Interviewer: Which surface of the target does this binder cover?

Designer: A largely hydrophobic patch of an RNA polymerase sigma-70 region 4 domain-containing protein from Vogesella. The binder's two helices lie across short strands, a cysteine-rich loop and neighbouring helices. The structures and binding changes are all computed predictions, not measurements.

Interviewer: The target sequence is: MSVAGDVLFDSVGQALRFAFLFKASVKGASVPGAVSIGSGRGLVGLDGAGEAGNIKRLIGDLPKVQAAALQARFSERVAACPCCMADAPAAEWLGCCVLLSGVAMGAASSCHEKLALDLTMRHFGDKRLTFEMLGGRYGCSADQVRKINNKVAGALRAVEHAAQAKISDWLIASGYIDHCQEVEAVC

The starting 63-residue minibinder is: MSHDEWFEEWDSSLEEALKEAMEYFKETNGSDSESVKKMESFLREIKEMFRDYVKEMKRRSES

This is the structural model for those sequences.
Amino acid sequence: MSVAGDVLFDSVGQALRFAFLFKASVKGASVPGAVSIGSGRGLVGLDGAGEAGNIKRLIGDLPKVQAAALQARFSERVAACPCCMADAPAAEWLGCCVLLSGVAMGAASSCHEKLALDLTMRHFGDKRLTFEMLGGRYGCSADQVRKINNKVAGALRAVEHAAQAKISDWLIASGYIDHCQEVEAVC
Amino acid sequence: MSHDEWFEEWDSSLEEALKEAMEYFKETNGSDSESVKKMESFLREIKEMFRDYVKEMKRRSES
Repeated sequence: MSVAGDVLFDSVGQALRFAFLFKASVKGASVPGAVSIGSGRGLVGLDGAGEAGNIKRLIGDLPKVQAAALQARFSERVAACPCCMADAPAAEWLGCCVLLSGVAMGAASSCHEKLALDLTMRHFGDKRLTFEMLGGRYGCSADQVRKINNKVAGALRAVEHAAQAKISDWLIASGYIDHCQEVEAVC
Repeated sequence: MSHDEWFEEWDSSLEEALKEAMEYFKETNGSDSESVKKMESFLREIKEMFRDYVKEMKRRSES
């Protein structure tokens, strides 16, 4: 159901990024209402934290692999120290990749634990993990890693697609997005 | 936030995230399986690598 003729989000992807990346600023926010920096039809002003929380609760009702796939796709991948240049994989992102590595192992019989985690991390954005590097790391050719990756990526995309379809249905029913939105598989 | 506070928050967050992930991994592969042992060992290696990296960055920032 639309509010004032406009929906809150343009797409399921925008809603998911909002839910995972929304941060209520506490600097200058001793009053209620962390400022949302939405420029589209998304949330502005005082209510962003509530809507981000509502969407996260919907995600929490998904099967664990589906929730993890959405978080791996849409949450911050890197945690950076605010006082220096140090950075690391974001803790929750890495945890999602560990969980999803079980899916990767199931997709290809030759995909052992370490390769499964590396290919999962690569799938969700860490493209520094090249097939050449992984082949050298695990003692097989880059082409063999690529073939394993094709199976792993296919299985992960299927989980992502199923998860996004469920969230899209909930968001449409709640009036947060338009009926015309399509579920996007991100490659 | 200080460097130490950032690292402790990251380490704590990772321990919590890994508990849930490893529970699922164990359910899929068996709690005492070789796969679980190898993944736990690999995750320890990763944490130590980042701990050493962060310690070096802390040393640089304090000089």

Each round mutates the incumbent, the best design so far. Do p.Leu14Tyr and p.Ala21Thr disrupt association with the target?

Designer: Yes, predicted association is severely disrupted. In the binder's first helix, Tyr14 keeps target Leu94 but loses Ala91. Thr21 still meets target Val98 and Leu99, adding a hydrogen bond to Gly95's backbone. Extra bulk or buried hydroxyls may be costly, but neither mutation is isolated.

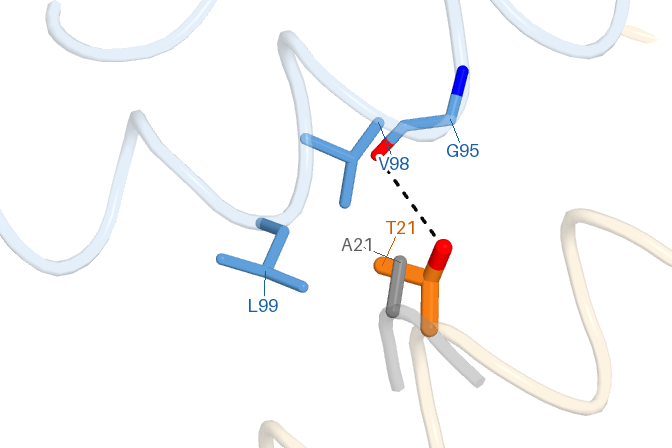
Binder p.Ala21Thr beside target Gly95, Val98 and Leu99, with the old side chain gray, the new one orange and target residues blue. These views use one predicted model apiece and draw its polar contacts as dashes; some don't hold up in repeat predictions, and the text doesn't count them.

Interviewer: Do p.Ser13Pro and p.Ala17Asn give better affinity than the incumbent has?

Designer: No, poorer predicted affinity. Asn17 sits closer to target Ala91 and Glu92 than alanine does, while position 13 still only grazes them, and binder Leu14 loses target Leu94. Proline may distort the first helix.

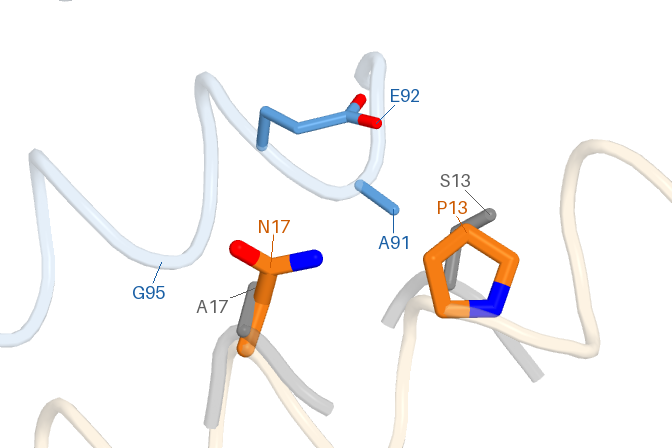
Binder p.Ser13Pro and p.Ala17Asn beside target Ala91, Glu92 and Gly95.

Interviewer: Is p.Trp6Lys with p.Phe25His an upgrade or a downgrade?

Designer: A large predicted downgrade. In the incumbent, Trp6 covers target Ala79 through Pro82 and Ala86, while Phe25 meets target Gly102 and Met105. The variant cannot be placed reliably, plausibly because both hydrophobic side chains become polar.

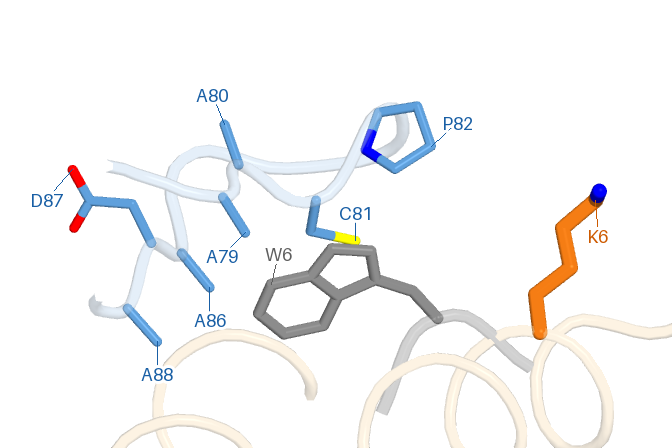
Binder p.Trp6Lys, overlaid on the incumbent's pose, beside target Ala79 through Pro82.

Interviewer: Do p.His3Trp and p.Tyr24Met improve binding?

Designer: No, modelled binding is on a par. Position 3 keeps target Cys81 and trades Cys83 for Cys84; position 24 keeps target Leu99 and trades Val65 for Lys64. Gains and losses here and elsewhere may cancel.

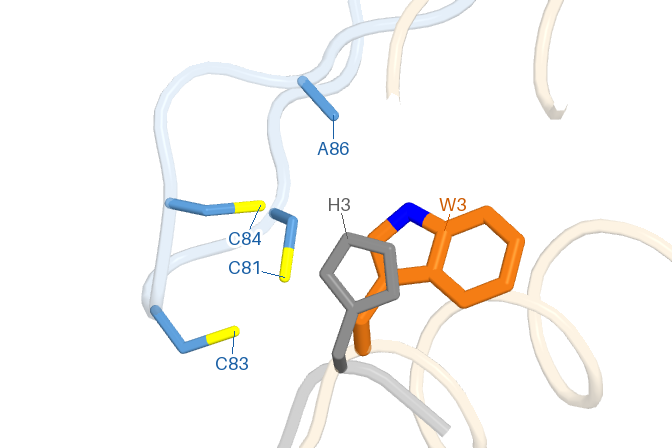
Binder p.His3Trp beside target Cys81, Cys83 and Cys84.

Interviewer: If built, would p.Ala21Ser beat the incumbent?

Designer: Probably not; they are predicted to be even. Serine retains target Val98 and Leu99 and hydrogen-bonds to Gly95's backbone. A small hydroxyl seems tolerated, its bond perhaps just repaying the cost of shedding water.

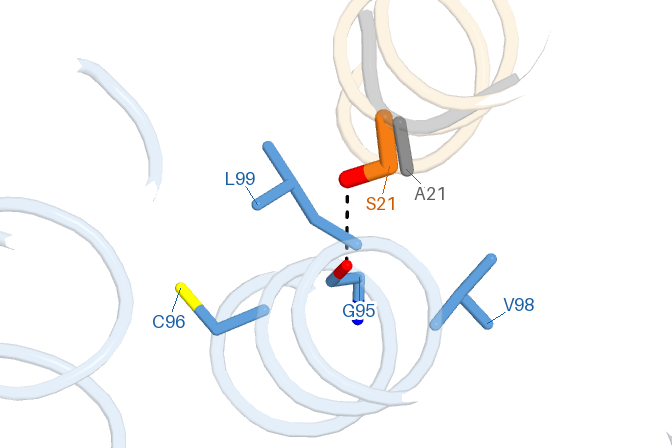
Binder p.Ala21Ser beside target Gly95, Val98 and Leu99.

Interviewer: Would p.Met22Val leave binding unaffected?

Designer: Yes, essentially unaffected in the prediction. Met22 only brushes target Val98, and valine makes no lasting contact, so there seems little to lose.

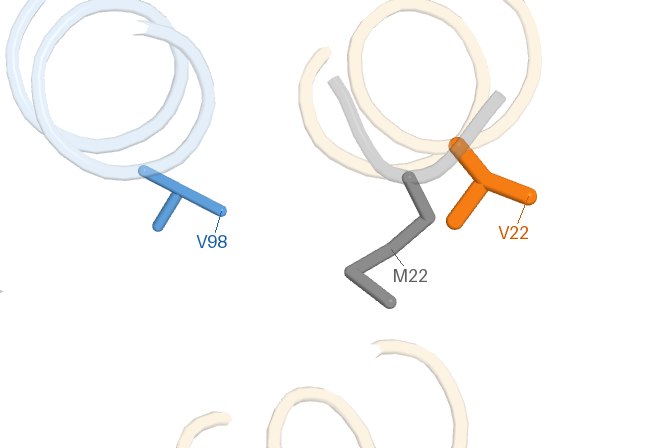
Binder p.Met22Val beside target Val98.

Interviewer: Do p.Ser2Ile and p.Ala21Trp disrupt association?

Designer: Yes, computed association falls sharply. Ile2, at the binder's tip, moves against target Cys83, but Trp21 loses target Val98, and nearby binder Tyr24 loses target Val65. Tryptophan is probably too large where the helices approach closely.

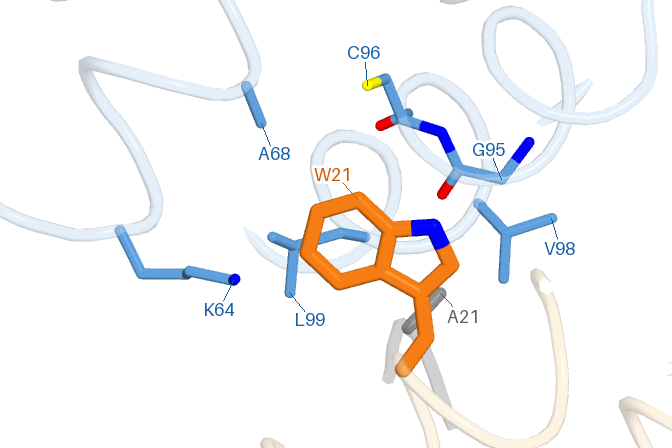
Binder p.Ala21Trp beside target Gly95, Val98 and Leu99.

Interviewer: Does p.Phe50Met give better affinity?

Designer: No, about equal predicted affinity. This second-helix position keeps target Ala88 but loses Pro89, while binder Met39 gains target Val98. Methionine may be an adequate hydrophobic substitute.

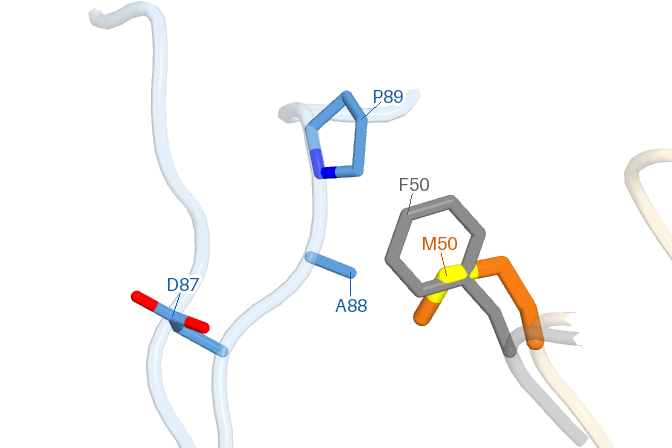
Binder p.Phe50Met beside target Asp87, Ala88 and Pro89.

Interviewer: Is p.Ile46Val an upgrade or a downgrade?

Designer: A predicted upgrade, and it becomes the incumbent. Ile46, in the second helix, hardly reaches target Leu117, whereas valine rests against it. Binder Met39 also gains target Met105. Removing one carbon may let the helix settle closer.

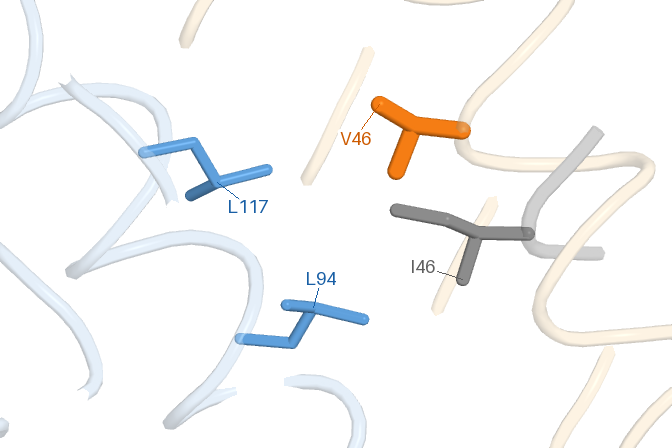
Binder p.Ile46Val beside target Leu94 and Leu117.

Interviewer: Against that incumbent, do p.Trp6Phe and p.Leu14Val improve binding?

Designer: No, modelled binding declines steeply. Phe6 still touches target Ala79 through Pro82, though with a smaller ring, and Val14 keeps target Ala91 but loses Leu94. Either reduction could leave hydrophobic surface poorly covered.

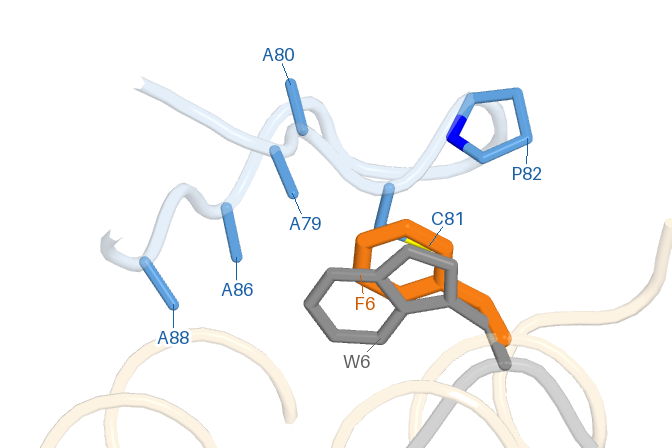
Binder p.Trp6Phe beside target Ala79 through Pro82.

Interviewer: Would a variant with p.Trp10Tyr and p.Lys38Leu beat the incumbent?

Designer: Probably not; it is expected to fall short. Tyr10 preserves tryptophan's contact with target Ala88 and hydrogen bond to Pro89's backbone, and adds Ala91. Position 38 still only skims target Glu113. Binder Met39 loses target Met105, but the contacts offer no clear explanation.

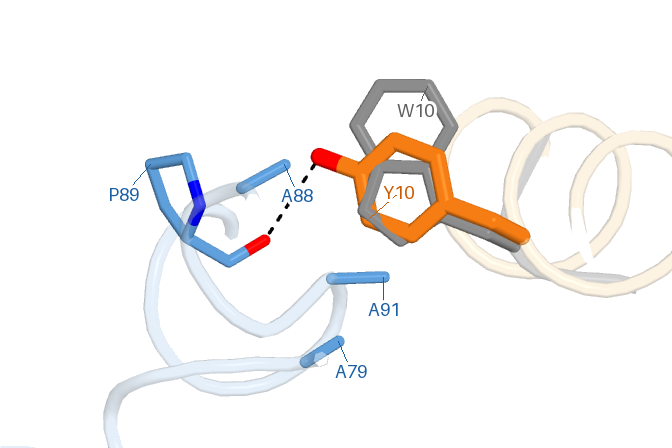
Binder p.Trp10Tyr beside target Ala88, Pro89 and Ala91.

Interviewer: Is it true that p.His3Met would leave binding unaffected?

Designer: No, predicted binding drops. Both side chains lie against target Cys81 and Cys84, so the local contacts don't explain it. Elsewhere, binder Trp6 gains target Asp87 and binder Met39 loses target Met105.

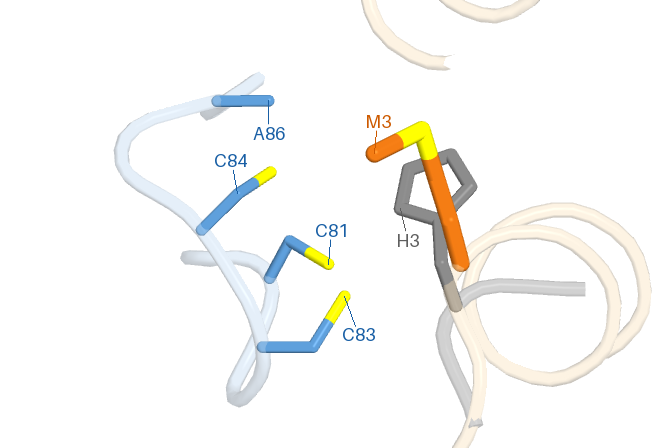
Binder p.His3Met beside target Cys81, Cys83 and Cys84.

Interviewer: Do p.Leu14Phe and p.Met57Gln disrupt association?

Designer: No, predicted association is promoted, and both carry forward. Phe14 keeps target Leu94 and gives up Ala91, which binder Trp10 picks up. Gln57, late in the second helix, shifts from target Ala86 to Asp87, and binder Glu27 gains a salt bridge to target Lys64. A nonpolar ring may suit the leucine, and an amide the aspartate, but the credit is inseparable.

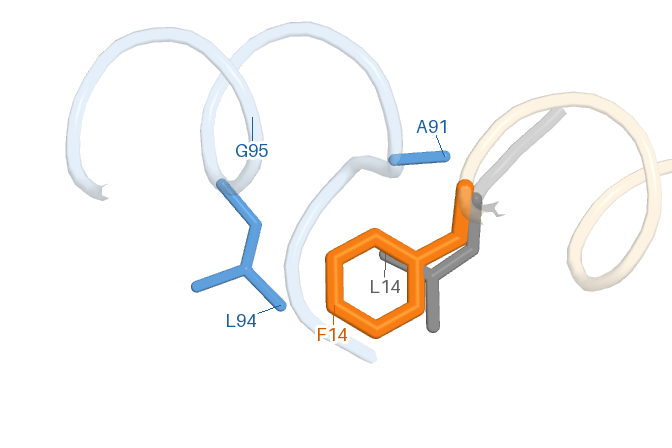
Binder p.Leu14Phe beside target Ala91, Leu94 and Gly95.

Interviewer: Do p.Trp10Tyr and p.Phe50Arg give better affinity?

Designer: No, far poorer computed affinity. Tyr10 retains the backbone hydrogen bond, but Arg50 abandons phenylalanine's contacts with target Pro89, Leu94 and Met121. Charge probably suits that hydrophobic patch badly, although Tyr10 may share the blame.

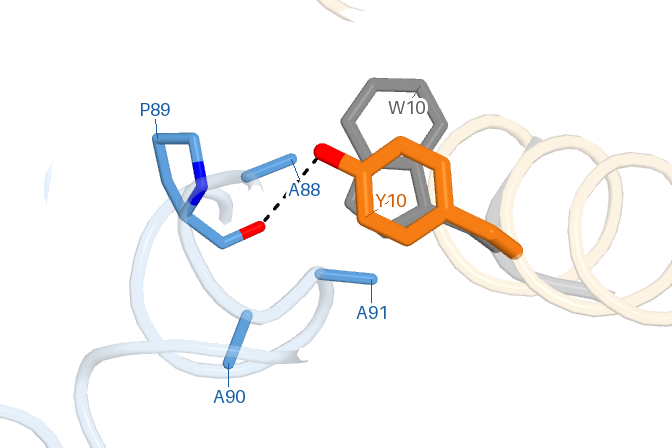
Binder p.Trp10Tyr beside target Ala88 through Ala91.

Interviewer: Is p.Trp6Arg with p.Ala17Val an upgrade or a downgrade?

Designer: A large predicted downgrade, with no dependable bound arrangement. Arginine replaces the ring covering target Ala79 through Pro82 and Ala88, echoing the lysine round. Valine might also crowd target Ala91 and Gly95, which alanine just grazes.

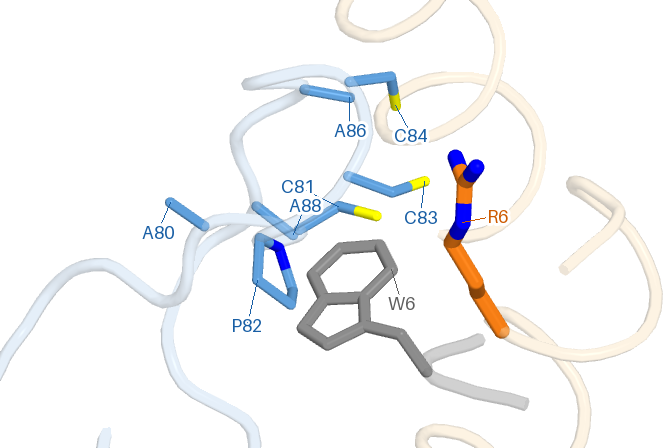
Binder p.Trp6Arg, overlaid on the incumbent's pose, beside target Ala80, Cys81, Pro82 and Ala88.

Interviewer: Do p.Ser13Thr and p.Met39Lys improve binding?

Designer: Yes, modelled binding improves, and both are kept. Thr13 makes fuller contact with target Ala91 and Glu92 than serine does. Lys39 exchanges methionine's contact with target Met105 for a salt bridge to Glu113. The added methyl, the charge pairing or both could be responsible.

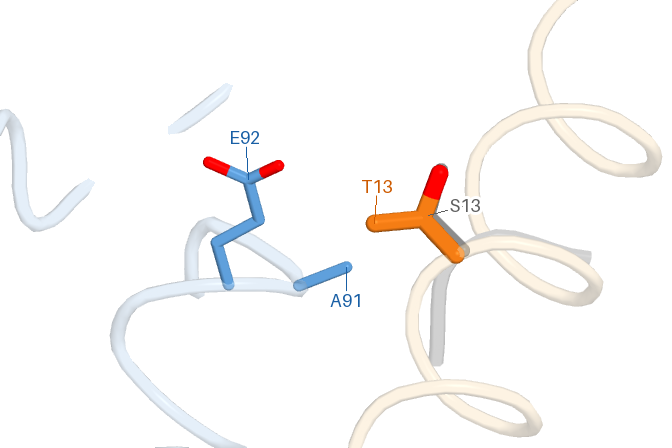
Binder p.Ser13Thr beside target Ala91 and Glu92.

Interviewer: If built, would p.Lys58His beat the incumbent?

Designer: Probably not; a tie is predicted, so lysine stays. Near the second helix's end, Lys58 brushes target Ala86, whereas histidine meets Cys84. Binder His3 loses that cysteine and binder Gln57 loses target Asp87, perhaps offsetting the gain.

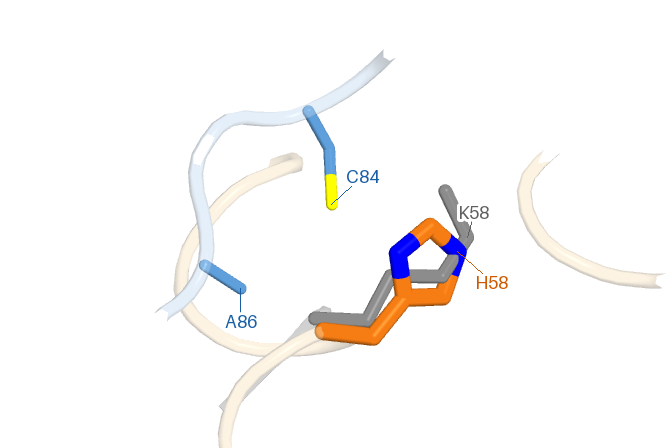
Binder p.Lys58His beside target Cys84 and Ala86.

Interviewer: Which design is best overall?

Designer: The one carrying p.Ser13Thr, p.Leu14Phe, p.Met39Lys, p.Ile46Val and p.Met57Gln. It is predicted to bind far better than the start, with a confidently modelled interface.

Its sequence is: MSHDEWFEEWDSTFEEALKEAMEYFKETNGSDSESVKKKESFLREVKEMFRDYVKEQKRRSES

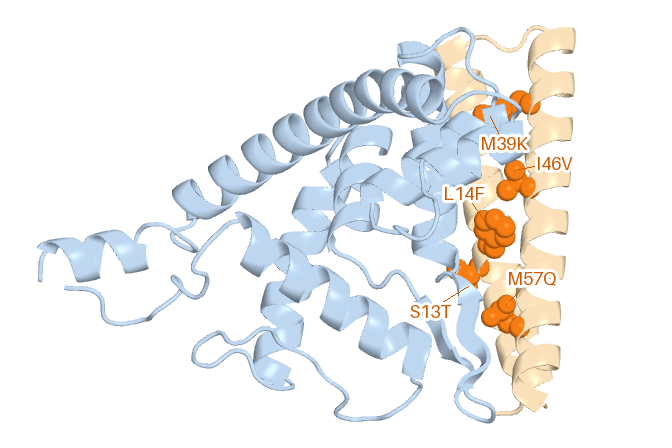
The final complex, with the target pale blue, the binder pale orange and side chains that differ from the start as orange spheres.

Interviewer: What does this target want from a binder?

Designer: The predictions favor an aromatic core: binder Trp6 over target Ala79 through Pro82, Trp10 bonded to the backbone of target Pro89, and Phe14 and Phe50 against target Leu94. Methionine is tolerated at 50 in the starting design. They also favor alanine or serine at binder position 21, valine over isoleucine at 46, and histidine over methionine at 3.

Around that core, the favored design pairs binder Glu27, Lys39 and Glu45 with target Lys64, Glu113 and Lys114, and places polar Thr13 and Gln57 beside acidic target residues.

The predictions argue against positive charge at binder positions 6 and 50, smaller rings at 6 and 10, proline at 13, valine or tyrosine at 14, and bulk at 21. Each of those warnings comes from paired mutations, so it remains an inference.